# Side-chain swaps in a nanobody against ribonuclease H

An aspartate on a helix of bacterial ribonuclease H marks the target site, with a nonpolar patch on one side and glutamates on the other. All structures and binding effects described here are computed, not measured.

Target sequence: MICYTDGACKGNPGPAGAGALVVLPDGSRLEGSLALGIATNNVGELAAIGLALDLLEEASVGPEAPVRVFSDSKYVRGVLAQGWKAKANGDLIRGLRTRLAARPGTRLEWVAGHTGLEGNERADALAGMGVAGIVVHRRLPALSGASASTGSVA

Starting nanobody: DVQLVESGGGLVQPGGSLRLSCAASGFTFSSYNMGWFRQAPGKEREFIGAILSIGGSPYYAISERGRFTISRDNSKNTLYLQMNSLRPEDTAVYYCAALPPGYLKLPRERHYSYWGQGTLVTVSS

Predicted structure:
């Protein structure tokens, strides 16, 4: 299973949002956005990870299931996967570390932003909706053919 | 012991205002996201809004259309809900609740670890 995540912020600090998309084994998708109010870029990126974990829970994805969570944030990778010390956002980071530790099948993976992957672009759009205060939660049917073959890397 | 204690409920006429308070103890209040929920008779509990521990701007459910304001005072371990232009359909038991760090889907009531016992608001002419 693959999760795409993105944070967005207009200004830093400024209106912030998070977006996430989970591609389920049957090719259906679960997506959402968060409106964060005035926050930082890094809070938006961290919140997107939390949103992805929320979507996995909603889909009843067990903790041992292999899941790849994509983020384009070096900060997120550093504080959640590489043991960087957190000078800010300590409570949020500890909470996310606890949730990730409870999911041994889930791995964070860094990708370069704006790479043209459809899932990355959708997560970015959802984060932008969150910046605008628009909260989305949707279950979408599987796309016919193309997206499933592209997103089947485990 | 963790406690959340709501106060400020009561009877108010339509168009009136009330300010609810939620006094917190037994946990690090400043670390938790805080939310308000309500439950009208015969209905499911409904999310009103929440305020994050980080970037203190509140988030509101669309349905309340700006009549309500959420704030927090970390020095007093207190969460507030200011309700204006009250209507009979606002009649409900109002609950405050605490969301642990790392959970950011604010309307998701099952993620809230601590709940108050509620305060009744009745809006009636």
């Amino acid at each position: 299973m693959i999760c795409y995540t993105d944070g967005a912020c207009k200004g830093n600090p400024g209106p912030a949002g998070a977006g996430a998309l989970v591609v389920l084994p049957d090719g259906s998708r679960l997506e959402g956005s968060l409106a964060l109010g005035i926050a930082t870029n890094n809070v938006g990126e961290l919140a997107a990870i939390g949103l992805a974990l929320d979507l996995l829970e909603e889909a009843s994805v067990g903790p041992e299931a292999p899941v790849r969570v994509f983020s384009d944030s070096k900060y997120v990778r550093g504080v959640l996967a590489q043991g960087w010390k957190a000078k800010a956002n300590g409570d949020l980071i500890r909470g996310l570390r606890t949730r990730l530790a409870a999911r041994p099948g889930t791995r964070l993976e860094w990708v370069a932003g704006h790479t043209g992957l459809e899932g990355n672009e959708r997560a970015d759009a959802l984060a932008g909706m969150g910046v605008a205060g628009i909260v989305v939660h949707r279950r979408l049917p599987a796309l016919s053919g193309a997206s499933a073959s592209t997103g089947s890397v485990a | 012991d963790v406690q959340l204690v709501e106060s400020g409920g009561g009877l108010v006429q339509p168009g009136g205002s009330l300010r609810l308070s939620c006094a917190a103890s037994g946990f690090t209040f400043s670390s938790y996201n805080m939310g308000w929920f309500r439950q009208a008779p015969g209905k499911e509990r409904e999310f009103i809004g929440a305020i994050l521990s980080i970037g203190g701007s509140p988030y509101y459910a669309i349905s309340e259309r700006g009549r309500f304001t959420i704030s927090r005072d970390n020095s007093k371990n207190t969460l507030y809900l200011q309700m204006n232009s009250l209507r009979p359909e606002d009649t409900a038991v109002y609950y405050c609740a605490a969301l642990p760090p790392g959970y950011l889907k604010l309307p998701r009531e099952r993620h809230y670890s601590y709940w108050g016992q509620g305060t009744l608001v009745t809006v009636s002419s």

Numbering is sequential along each chain and follows no antibody scheme. At the start, the binder's CDR3 lies across that aspartate, D54, and target A47, E57 and R99. CDR1 meets target D91, and CDR2 meets target V43 and L92. Each candidate is built from, and compared with, the working design, the best one so far.

## S57A

Binder S57, in CDR2, grazes target I38. Under S57A, predicted binding is essentially unaffected, and serine stays. The alanine rests on target L36. Binder L104 gains target L34, G50 and D54 but leaves L92, and binder R108 loses its salt bridge to target E58, so gains and losses may cancel.

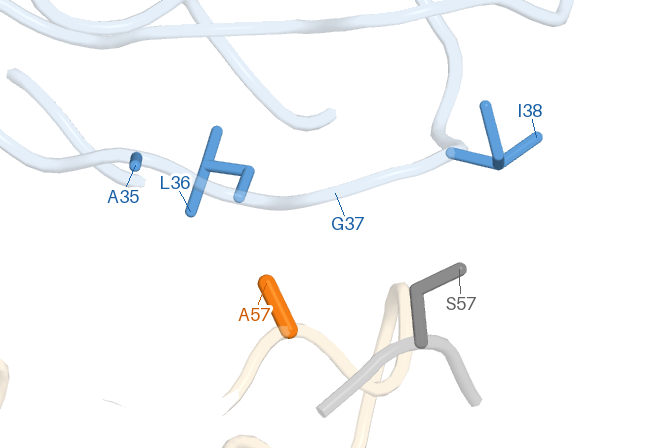
S57A, with the old side chain gray, the new one orange, and target A35, L36, G37 and I38 blue. Throughout, dashed lines are the polar contacts of just the one model drawn; the description keeps to bonds found in a majority of the models.

## P101V

Binder P101, in CDR3, lies against target D91. Should P101V be adopted here, the target is predicted to be held far more weakly, so proline stays. No reliable binding geometry emerges. Proline's rigidity may help organize this version of the loop.

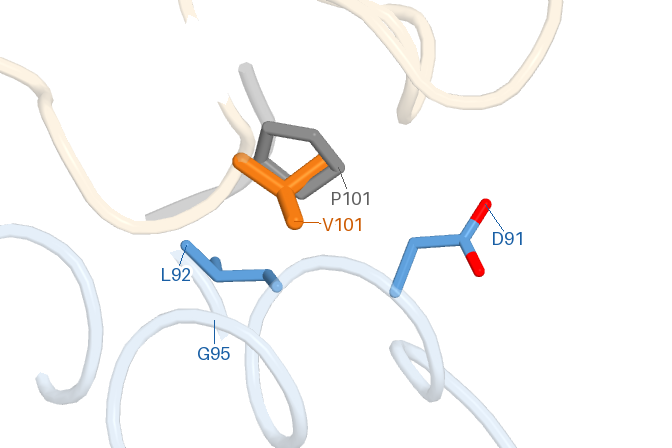
P101V beside target D91, L92 and G95.

## I54L and Y103K

Binder I54 in CDR2 contacts target V43 and L92, while binder Y103 in CDR3 leans on target R99. We would call the pair a heavy loss for predicted binding, and it is dropped. The nanobody cannot be placed with confidence. Lysine might repel R99, but neither swap is tested alone.

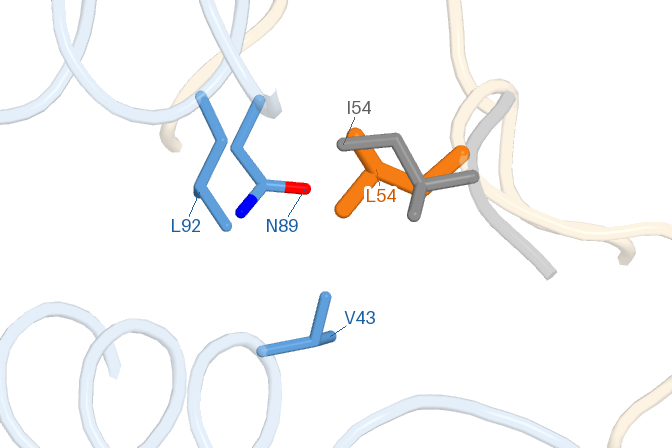
I54L beside target V43, N89 and L92.

## L104F

Binder L104, in CDR3, touches target A47 and L92. Our model suggests that L104F enhances recognition of the target, and it enters the working design. The nanobody shifts, losing the salt bridge from its R108 to target E58. Phenylalanine keeps leucine's partners, adds target L34 and G50, and hydrogen-bonds through its backbone to target D54. The broad ring probably fills space left by the small A47 and G50.

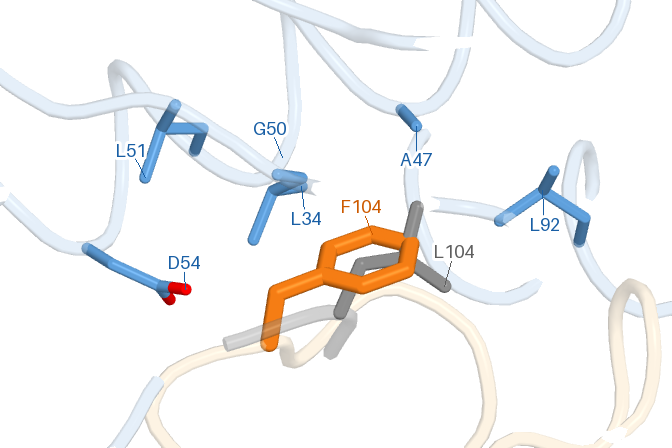
L104F among target L34, A47, G50, L51, D54 and L92.

## G55Q

Binder G55, in CDR2, skims target L36, G37 and I38. For the G55Q variant, we expect weaker binding than the working design's, so glycine remains. Glutamine only brushes I38. The loop may need glycine's small size or flexibility beside this strand.

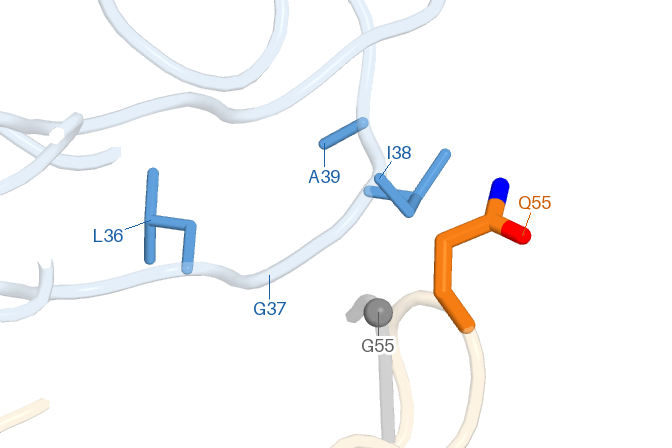
G55Q beside target L36, G37, I38 and A39.

## P107F

Binder P107, in CDR3, rests on V153 near the target's C terminus. Swapping in phenylalanine is predicted to leave a weaker binder, and the change is discarded. The ring finds no lasting partner, although binder R108 regains its salt bridge to target E58. Losing proline's contact or backbone restraint may outweigh that gain.

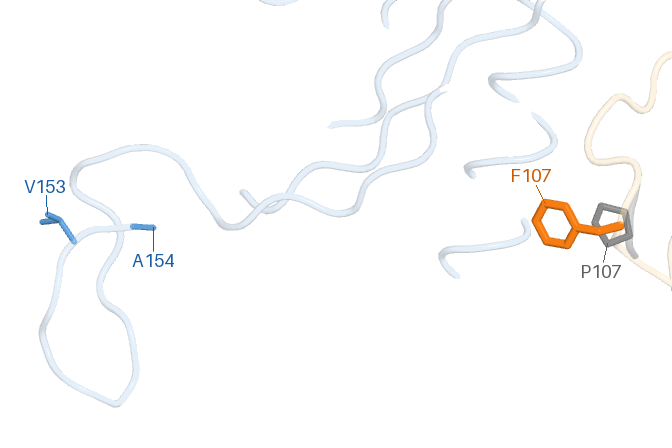
P107F with target V153 and A154.

## F104L and K105L

In CDR3, binder F104 covers target L34, A47, G50 and L92, while binder K105 contacts target D54 and pairs with E58. Under the double swap, computed binding is about the same, and neither is kept. Both backbone hydrogen bonds to D54 persist. L104 misses target L92, whereas L105 lies against target D54, E58 and H137, and binder R108 takes over the salt bridge. These changes may offset one another.

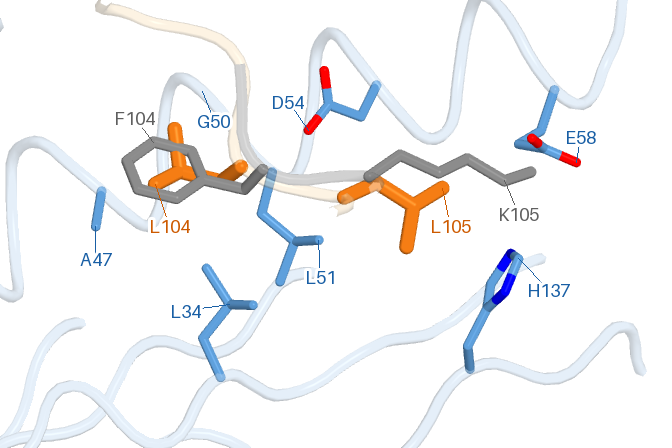
F104L and K105L with target L34, A47, G50, D54, E58 and H137.

## P107L

Leucine replaces binder P107, the CDR3 contact for target V153. Should this swap be adopted, the modelled hold on the target will weaken, so proline is retained. Like phenylalanine, leucine makes no stable contact, suggesting that proline's shape matters more here than nonpolar bulk.

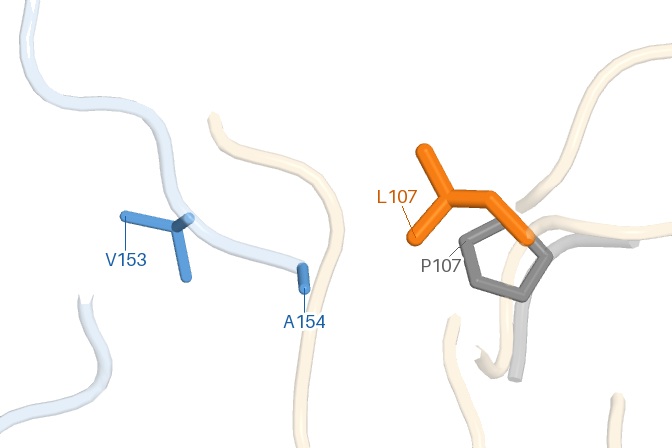
P107L with target V153 and A154.

## S31D and F104I

Binder S31, in CDR1, hydrogen-bonds to target D91, and binder F104 spans the nonpolar patch. We would judge the combination a large setback for predicted binding, and it goes no further. It yields no dependable arrangement of the complex. Aspartate could repel D91, and branched isoleucine could fit the patch poorly, but their effects cannot be separated.

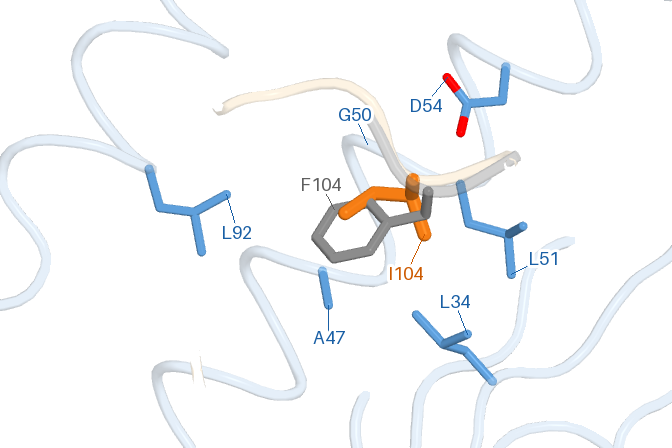
F104I among target L34, A47, G50, L51, D54 and L92.

## H111Y

Binder H111, in CDR3, touches and hydrogen-bonds to target E57. Our model suggests that H111Y has little effect on recognition, so the working design is unchanged. Tyrosine reproduces both interactions, and one polar ring apparently serves as well as the other.

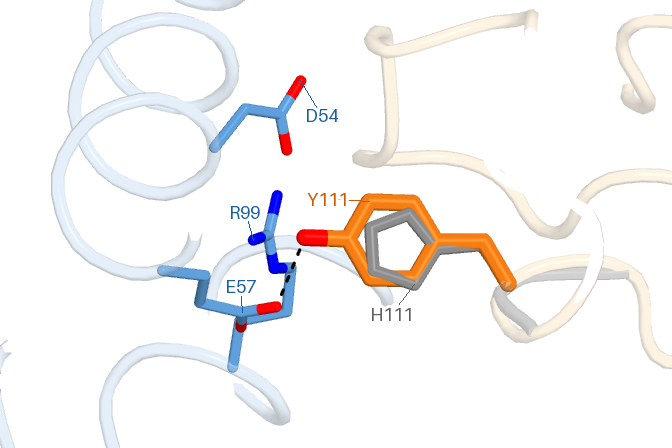
H111Y with target D54, E57 and R99.

## Y103V

Binder Y103 lies against target R99. For the Y103V variant, we expect binding to fall below the working design's, and tyrosine stays. Valine still reaches R99, but binder F104 loses target L92 and binder H111 loses target E57. The aromatic ring may help position the rest of CDR3.

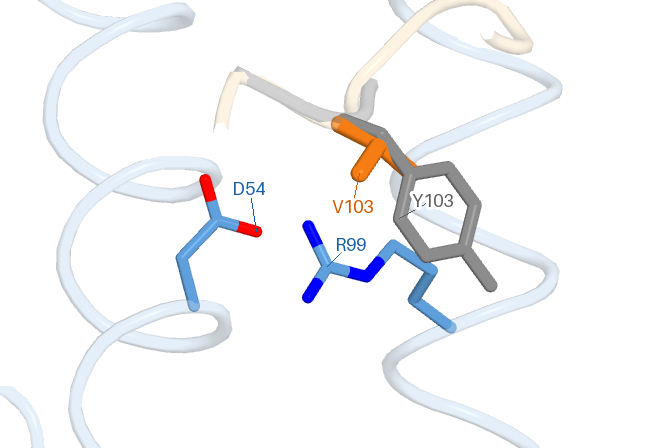
Y103V with target D54 and R99.

## K105R

Binder K105 forms a salt bridge with target E58 and meets D54 through packing and a backbone hydrogen bond. Swapping in arginine gives a stronger predicted binder and is carried forward.

R105 keeps the backbone bond, though not the salt bridge. It contacts target L34, L51 and H137 and hydrogen-bonds to the backbone of target S33 and V136. Binder I54 and L106 also gain target L36 and D54, respectively. Arginine's reach and multiple hydrogen-bond donors probably account for the benefit.

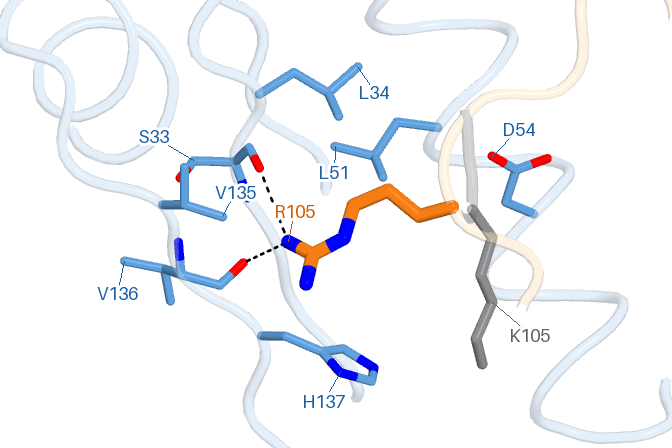
K105R among target S33, L34, L51, D54, V136 and H137.

## S57A and H111R

Binder S57 now hydrogen-bonds to the backbone of target A35, and binder H111 to target E57. Under these swaps, predicted binding is better, and both join the working design.

A57 has no persistent contact, while R111 forms a salt bridge with target E57. Binder R105 trades packing on target L34 for D54 and pairs with E58, and binder L106 leaves D54. Better charge matching along the acidic helix is a plausible cause, although neither swap is isolated in this background.

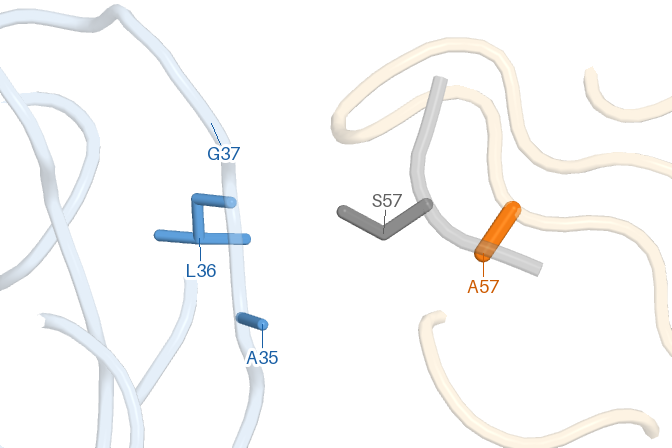
S57A beside target A35, L36 and G37.

## P101L

Binder P101 still sits against target D91. Should P101L be adopted, we expect the target to be held more weakly, so it is set aside. Leucine also touches D91, and the contacts do not explain the loss.

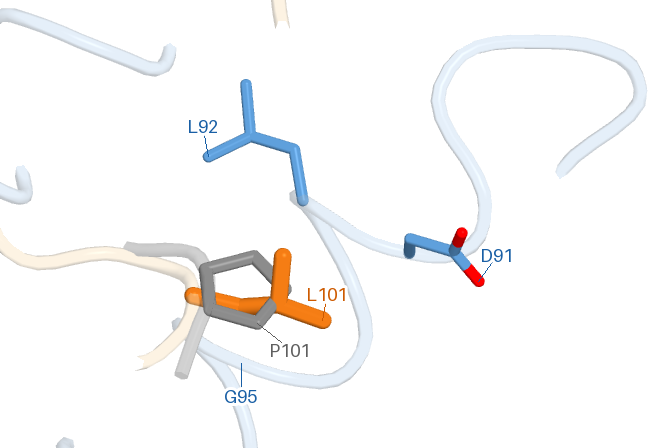
P101L beside target D91, L92 and G95.

## F104L

Binder F104 now contacts target L34, L36, A47, G50 and L92. We would call the return to leucine a loss for modelled binding, and phenylalanine stays. Leucine preserves the backbone bond to target D54 but gives up L36 and L92, apparently being too small to span the patch.

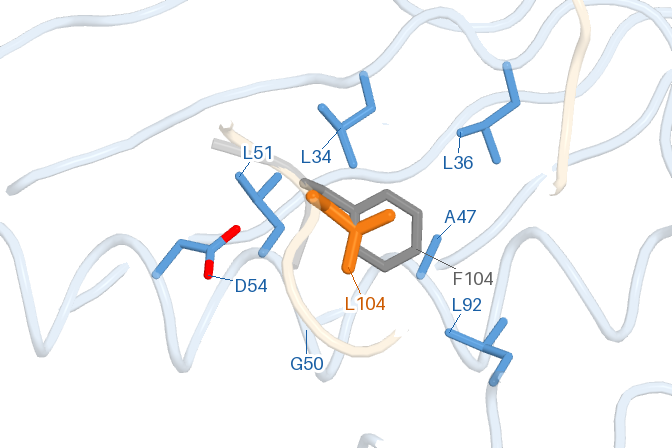
F104L among target L34, L36, A47, G50, D54 and L92.

## P101V in the current background

Valine again replaces binder P101 beside target D91, now alongside S57A, L104F, K105R and H111R. Our model suggests that the swap improves recognition, and it is kept. Valine simply retains the D91 contact, which leaves the gain unexplained. Since the same swap fares far worse in the starting design, the intervening changes may anchor CDR3 well enough to make proline unnecessary.

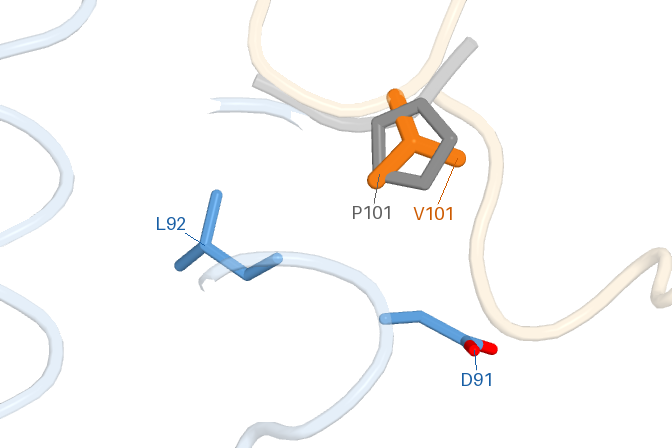
P101V beside target D91 and L92.

## S57A, P101V, L104F, K105R and H111R together

The best design carries these five swaps. Its complex is confidently modelled, and its predicted binding is far better than the starting nanobody's.

Final sequence: DVQLVESGGGLVQPGGSLRLSCAASGFTFSSYNMGWFRQAPGKEREFIGAILSIGGAPYYAISERGRFTISRDNSKNTLYLQMNSLRPEDTAVYYCAALPVGYFRLPRERRYSYWGQGTLVTVSS

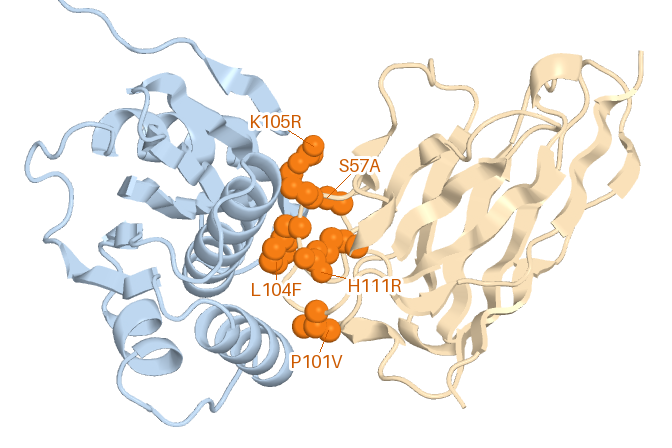
The final complex, with the target pale blue, the binder pale orange and side chains that differ from the start as orange spheres.

## What the target wants from a binder

The predictions favor an interface carried by CDR3. Phenylalanine at binder position 104 covers target L34, A47, G50 and L92, while the binder backbone at 104 and 105 hydrogen-bonds to target D54. Arginines at 105 and 111 complement target E58 and E57, although the benefit of R111 is seen only together with A57. Binder Y103 and the G102 backbone engage target R99. At the edges, binder S31 hydrogen-bonds to target D91, and CDR2 offers nonpolar contact to target L36, V43 and V135.

The predictions disfavor glutamine for binder G55, bulky nonpolar replacements for P107, and smaller aliphatic side chains at 103 or 104. Placing like charges beside target D91 or R99 is suspect, on evidence from paired swaps only. At binder position 101, leucine is disfavored and valine is favored only with the other retained swaps present, so a swap rejected in one background can merit another test in the next.